Side-chain preferences of a minibinder against an Immunity protein 35 domain

The target is an Immunity protein 35 domain-containing protein from Pseudomonadota.

Target sequence: MPAITAADAFSLAQERLTQLARSANEQFEFLVDETREVEQGWVFFFNSVDFVRTRNPLYALAGNGPIFVSLEGKILSLPSTIPWEDSLRQYLLRRG

Starting minibinder sequence: SEELDEEAEKVLKEIASLMAEKLGAKASLKLEDGNLFFKLKEVSNESKEEIAEKVFGRLSNMEGNAFSLEELKEIREEIKEVQ

Backbone model:
Amino acid sequence: MPAITAADAFSLAQERLTQLARSANEQFEFLVDETREVEQGWVFFFNSVDFVRTRNPLYALAGNGPIFVSLEGKILSLPSTIPWEDSLRQYLLRRG
Amino acid sequence: SEELDEEAEKVLKEIASLMAEKLGAKASLKLEDGNLFFKLKEVSNESKEEIAEKVFGRLSNMEGNAFSLEELKEIREEIKEVQ
Repeated sequence: MPAITAADAFSLAQERLTQLARSANEQFEFLVDETREVEQGWVFFFNSVDFVRTRNPLYALAGNGPIFVSLEGKILSLPSTIPWEDSLRQYLLRRG
Repeated sequence: SEELDEEAEKVLKEIASLMAEKLGAKASLKLEDGNLFFKLKEVSNESKEEIAEKVFGRLSNMEGNAFSLEELKEIREEIKEVQ
């Protein structure tokens, strides 16, 4: 199965972010300049729309774990209970 | 762990209450899909705005986009001391 493109991964991440925003009754937006490409996919970072657009730190989110999209198109919200780097490492080890 | 998630959520709820009581700073706290979203909504006490910004800055800049229970407890105690 061929790997998805970065553009496809971003579209999948946007779908998940829309779901998170709706559930939290908030408005979120990606920090596209902070996107991390890793061997197994992409990590997308987001914050509140108010923060992204104004850069006023009072509107920043806390506890906003990023969204990982794999080369195969699997979408995972990385939780804020441990650093996202550790959360992703654990996921990839379990996946084999 | 699940136990760390529950205690961190408890301390964050205490911080939200203290920010409202001591700083006039209203915040929302929501748990969604493993994320504890903490967002400042308004600061009504102008004389405490700088302290509220400092507290929230610590909350929003924790390493790895994660909450450190030890740092949360420090923040909680710091807010309690505000006059």

All structures and binding changes described here are computational predictions rather than measurements.

The first mutant takes the starting design as its parent and combines F38I and K41E in the binder's second strand. F38 shares a backbone hydrogen bond with target A62, and K41 forms a salt bridge with target E26. Predicted binding is greatly reduced, and the mutant cannot be placed on the target with confidence. A glutamate would probably repel E26, and the branched isoleucine may fit poorly, but the two effects cannot be separated.

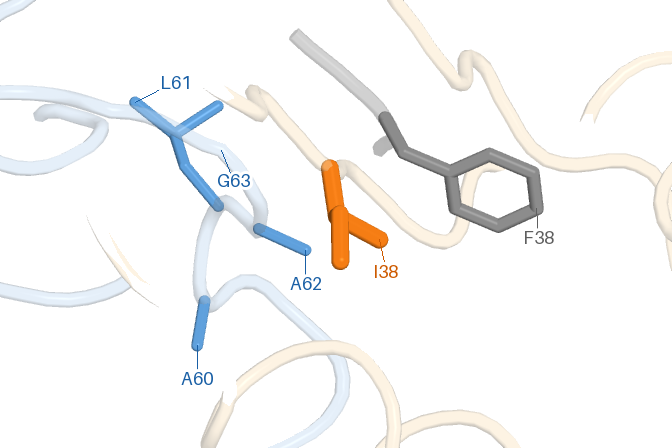
F38I, overlaid on the parent's pose near target A60, L61, A62 and G63, with the old side chain in gray, the new one in orange and target residues in blue. The close-ups each come from a single predicted structure, whose polar contacts are dashed; a bond that most other predictions lack is treated as absent in the text.

A66P alters a binder loop where alanine rests against target I82 and P83. This mutant ranks far worse than the parent and yields no reliable complex. Proline restricts the backbone and removes its amide hydrogen, so it may keep the loop from taking the shape this surface requires.

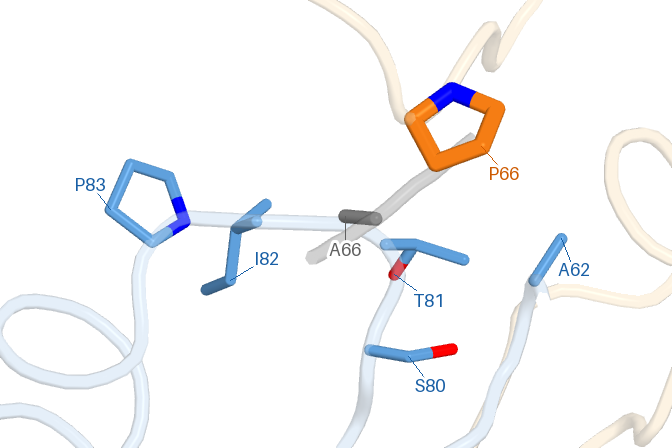
A66P beside target S80, T81, I82 and P83.

A66I puts a larger hydrophobic side chain at the same contact with target I82 and P83. Predicted binding is reduced, and the binding geometry is again uncertain. Together with the proline result, this suggests a confined site that suits a small residue, and alanine is retained.

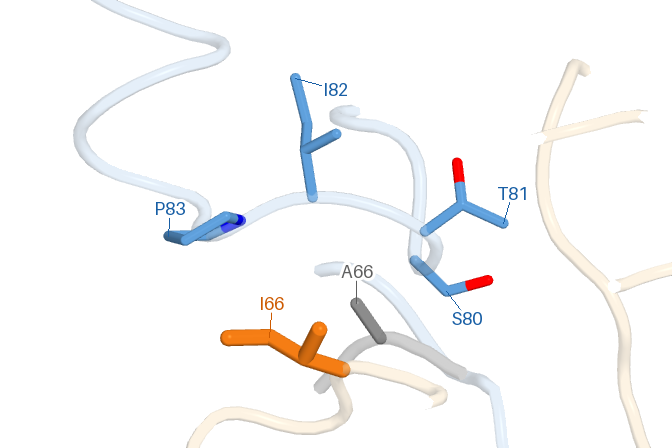
A66I with the target loop from S80 to P83.

In the binder's first helix, D5L replaces an aspartate that lies against target T81 and hydrogen bonds to it. Predicted binding is greatly improved, and this mutant becomes the parent. L5 only grazes T81, while binder A66 gains a contact with that threonine. A charged group is costly to withdraw from water, and the original hydrogen bond may not have repaid that cost.

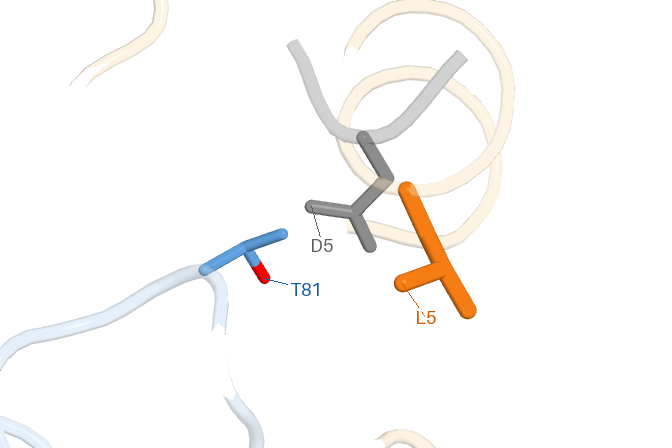
D5L next to target T81.

E63L and N65Q are made together in the loop after the second helix. Binder E63 has only a marginal contact with target P83, whereas N65 hydrogen bonds to the backbone of target N64. The pair ranks far worse, with no dependable placement of the binder. Glutamine's extra methylene could carry its amide past the backbone partner, although the leucine could equally be responsible.

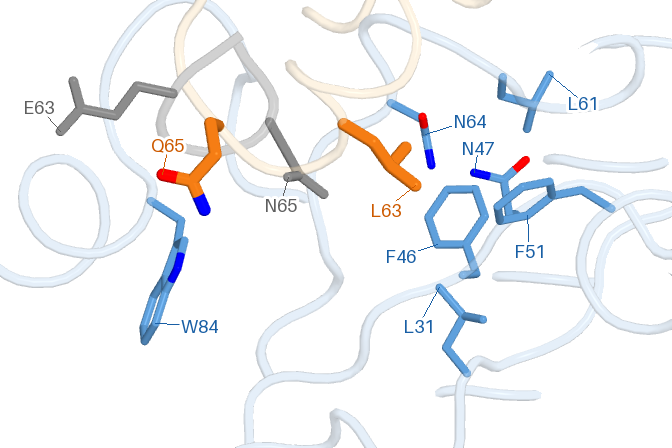
N65Q and E63L among target residues including F46, N47, N64 and W84.

L5K introduces a positive charge where the parent's leucine lightly touches target T81. The result is a large reduction in predicted binding. K5 does lie against T81, and binder K30 and E32 gain hydrogen bonds to target S23. However, binder L4 and A66 lose their contacts with T81, and the salt bridge from binder D33 to target R16 disappears. Since both aspartate and lysine rank below leucine, this position appears to prefer a nonpolar side chain.

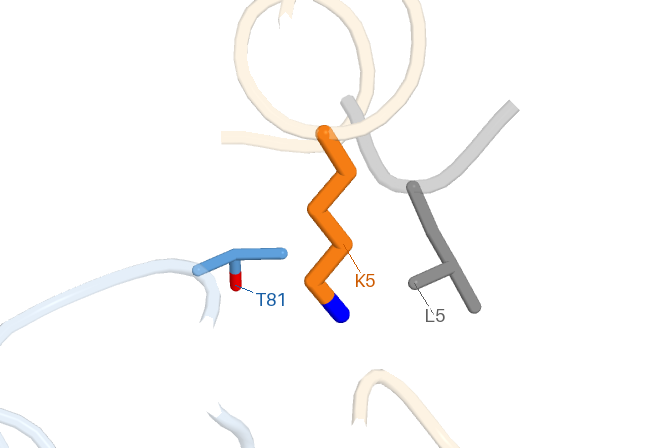
L5K next to target T81.

G34R and G64L add side chains to two loop glycines of the binder, which make backbone hydrogen bonds with target S80 and W84, respectively. Predicted binding is sharply reduced, and no trustworthy complex emerges. Glycine permits close approaches and backbone angles that other residues resist. Either loop might depend on that freedom, but the double mutant does not show which.

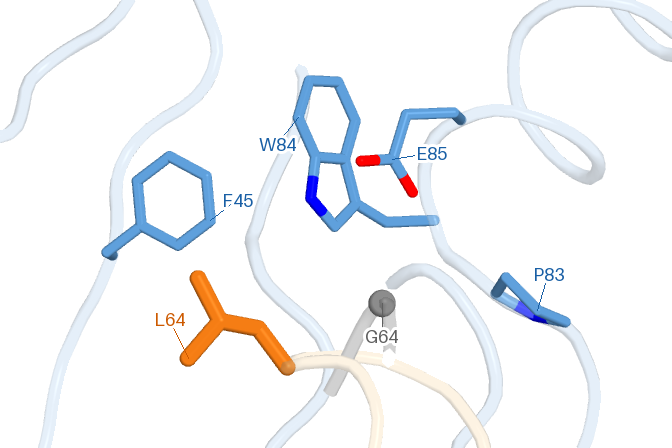
G64L, overlaid on the parent's pose near target F45, P83, W84 and E85.

F67K changes a binder loop residue that sits against target A62, G63 and S80 and shares a backbone hydrogen bond with S80. The mutant ranks far worse, and its position on the target is unresolved. A flat aromatic ring can cover the shallow surface formed by such small residues, and a flexible, charged lysine is probably a poor substitute.

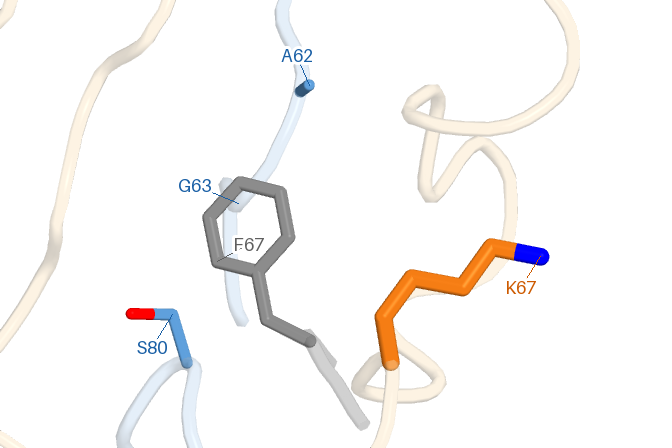
F67K, overlaid on the parent's pose beside target A62, G63 and S80.

The next mutant pairs F37W in the second strand with S60A in the second helix. Binder F37 nestles against target F28, F46 and N64, and S60 touches target A62. Predicted binding is greatly reduced. W37 keeps F46 and N64 and reaches target L20 and A24, but leaves F28, while the new alanine still meets A62. Binder E32 gains a hydrogen bond to target S23, and binder D33 loses its salt bridge to target R16. The larger ring may settle awkwardly in this background, or the serine hydroxyl may matter in a way the contacts do not show.

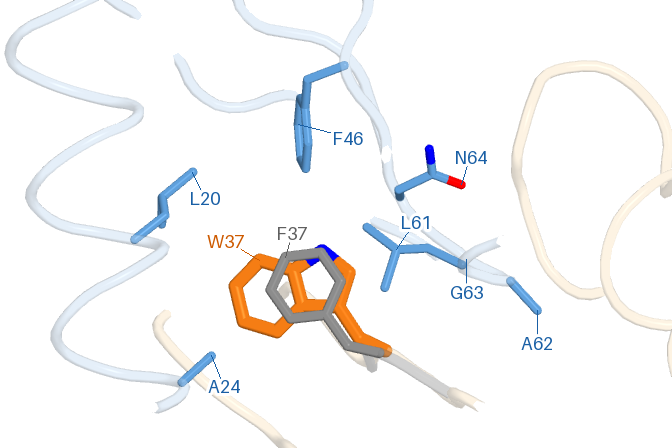
F37W among target residues including L20, A24, F46 and N64.

L4F enlarges a residue of the binder's first helix that leans on target T81. It ranks far worse than the parent. F4 still contacts T81, but binder A66 no longer does. The rigid ring may crowd the spot where helix and loop converge on this threonine, so added hydrophobic bulk is not necessarily useful.

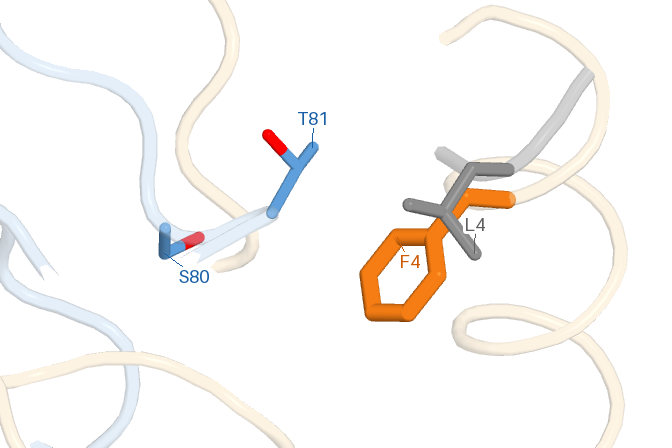
L4F beside target S80 and T81.

L36K and E53S alter the second strand and second helix, where binder L36 hydrogen bonds through its backbone to target S80 and E53 lies against target L58. Predicted binding is strongly reduced. Both contacts survive, and binder E32 and K39 gain polar interactions with target S23 and D50, respectively. Binder L4, however, leaves target T81, and binder D33 loses its salt bridge to target R16. Lysine might disturb the binder's own hydrophobic packing, or serine might cover L58 less fully; neither mutation is tested alone.

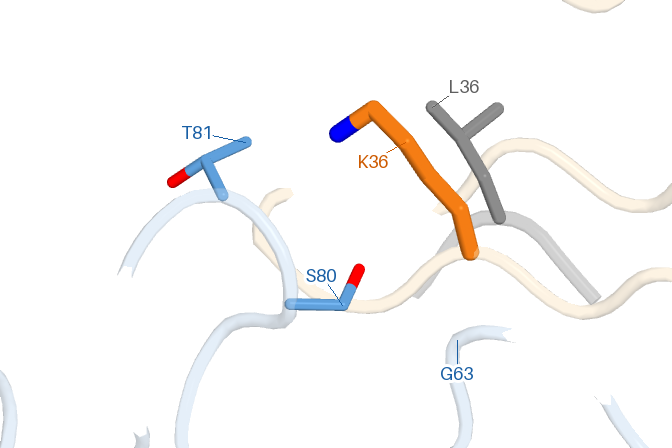
L36K near target G63, S80 and T81.

F37W is now combined with E32V in the first strand. In the parent, E32 contacts target S23 and A24, and F37 contacts target F28, F46 and N64. Predicted binding is improved, and both mutations pass into the new parent. W37 keeps the phenylalanine's partners and adds target L20 and L61, while V32 just brushes L20. Binder N35 gains contact with target P79 and a hydrogen bond to the backbone of target S80. Meanwhile, binder G34 and L36 give up their bonds to S80, and binder K30 draws back from target A24. Tryptophan plausibly fills the hydrophobic patch more completely here, but its opposite outcome alongside S60A shows that the accompanying mutation matters, and the gain belongs to the pair.

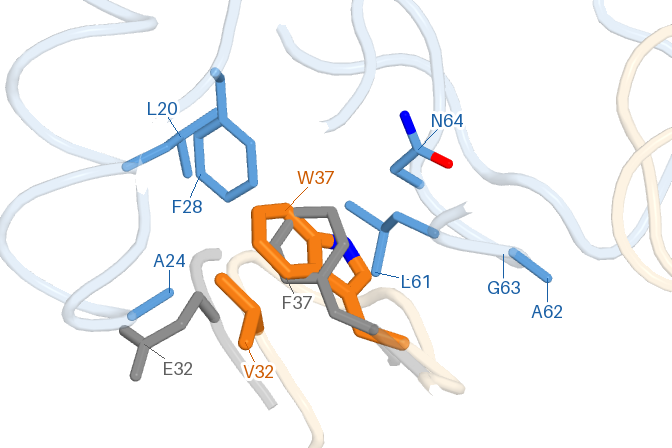
F37W and E32V with target residues including L20, A24, F28, L61 and N64.

K30L replaces a first-strand lysine that now makes only glancing contact with target A24. The mutant ranks worse. L30 scarcely reaches target E26, and neighbouring contacts shift. Among these changes, binder L36 recovers its bond to target S80, but binder D33 and N35 lose hydrogen bonds to target S77 and L78, respectively. Leucine seems to find little to bury here, and lysine may be better suited to an edge near an acidic residue.

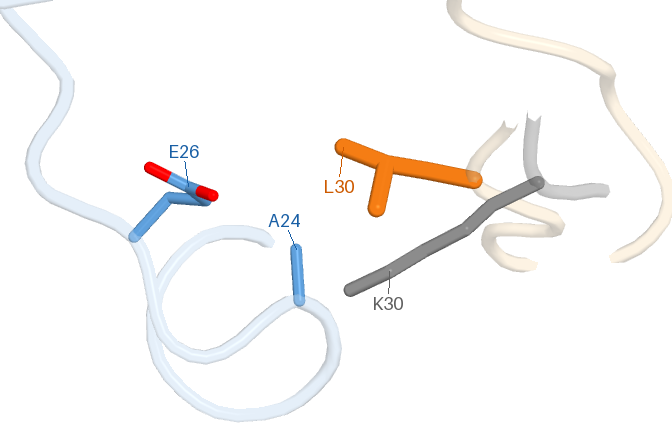
K30L near target A24 and E26.

F38A removes the ring from the strand residue whose backbone pairs with target A62. Predicted binding is greatly reduced, and the binder has no well-defined placement. Alanine can in principle make the same hydrogen bond, so the side chain probably contributes indirectly, perhaps by bracing the strand against the rest of the binder.

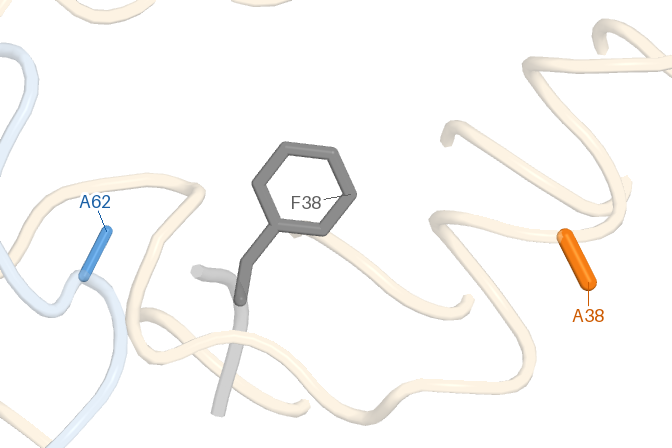
F38A, overlaid on the parent's pose beside target A62.

L5E places an acidic side chain where the parent's leucine now rests on target T81. This mutant ranks far worse. E5 touches T81 and hydrogen bonds to it, yet binder L4 loses that threonine, binder D33 loses its salt bridge to target R16, and binder N35 loses a hydrogen bond to target S80. Aspartate, lysine and glutamate all rank well below leucine, which suggests that charge of either sign is unfavourable here even when it brings a hydrogen bond.

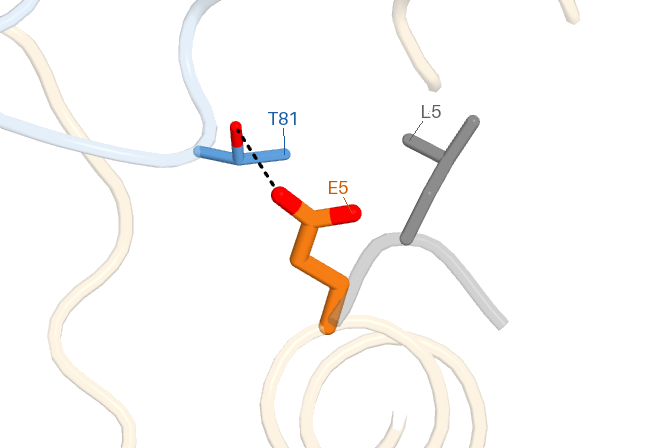
L5E next to target T81.

F38L substitutes an aliphatic side chain at the binder's backbone pairing with target A62. Predicted binding is essentially unchanged, and the parent keeps its phenylalanine. L38 preserves the hydrogen bond, binder K39 gains one to the backbone of target Y59, and binder F56 gains contact with A62. Set against alanine, leucine suggests that hydrophobic bulk is needed but aromaticity is not. The earlier loss with isoleucine could reflect either its different branching or the accompanying K41E.

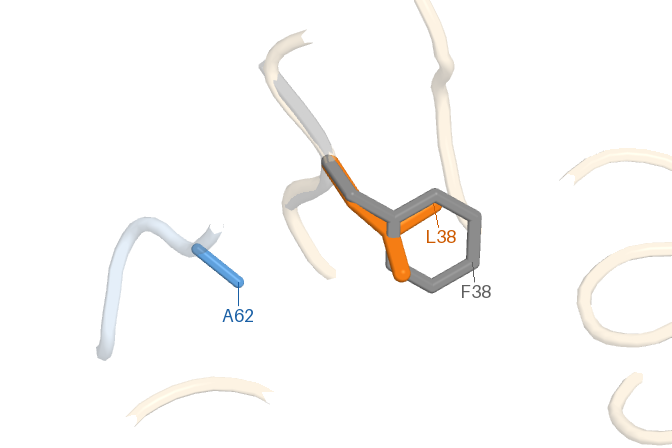
F38L beside target A62.

F56M changes a second-helix residue whose ring only skims target P57 and A60. Predicted binding is improved, and the mutation is kept. M56 settles against P57, and binder K39 gains contact with target L61. Methionine is still hydrophobic but more flexible, which may let it follow the surface of the proline more closely.

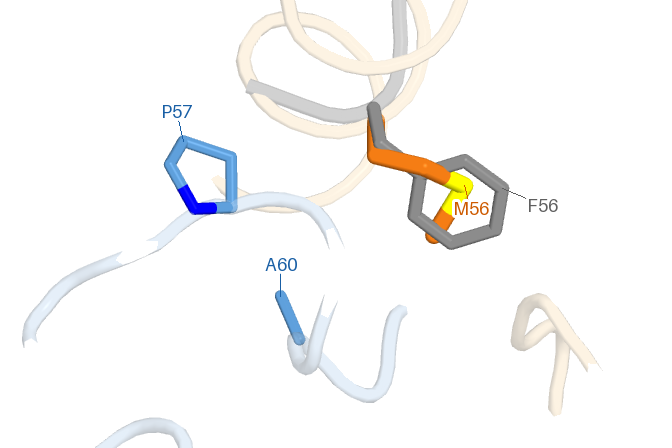
F56M near target P57 and A60.

The best design of the series carries D5L, E32V, F37W and F56M. It ranks far better than the starting design, and its interface is predicted with confidence.

Final minibinder sequence: SEELLEEAEKVLKEIASLMAEKLGAKASLKLVDGNLWFKLKEVSNESKEEIAEKVMGRLSNMEGNAFSLEELKEIREEIKEVQ

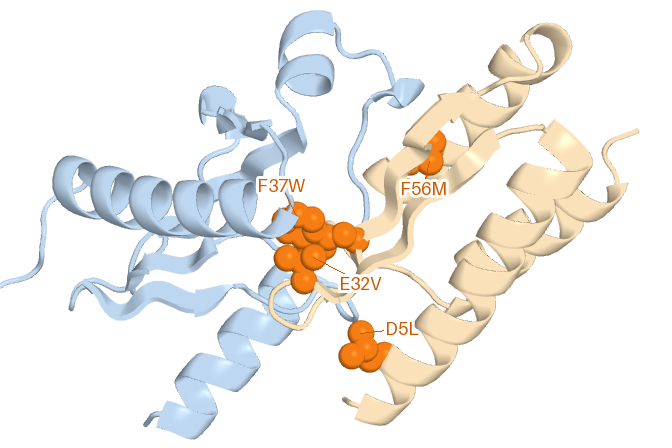
The whole final complex, with the target in pale blue, the binder in pale orange and the side chains that differ from the start as orange spheres.

Against this target, the predictions favor a binder that combines hydrophobic packing with hydrogen bonds to the backbone of the target's loops. The binder's second strand is central. Position 37 presents a large aromatic ring to the patch around target L20, F28, F46 and L61, with tryptophan favored when paired with V32. Position 38 pairs with target A62 and accepts phenylalanine or leucine. Around this centre, the preferred residues are leucines at binder positions 4 and 5 against target T81, methionine at 56 against target P57, a small alanine at 66 against target I82 and P83, and phenylalanine at 67 over target A62 and G63.

Polar contacts complete the modelled interface. Binder D33 and K39 form salt bridges with target R16 and E26, binder N35 bonds to target L78 and S80, and binder G64 and N65 bond to the backbone of target W84 and N64. The predictions disfavor charge at binder position 5, phenylalanine at 4, leucine at 30, alanine at 38, proline or isoleucine at 66, and lysine at 67. They also support leaving binder G34, L36, K41, E53, S60, E63, G64 and N65 as they are, though less firmly, because each is changed only alongside another mutation.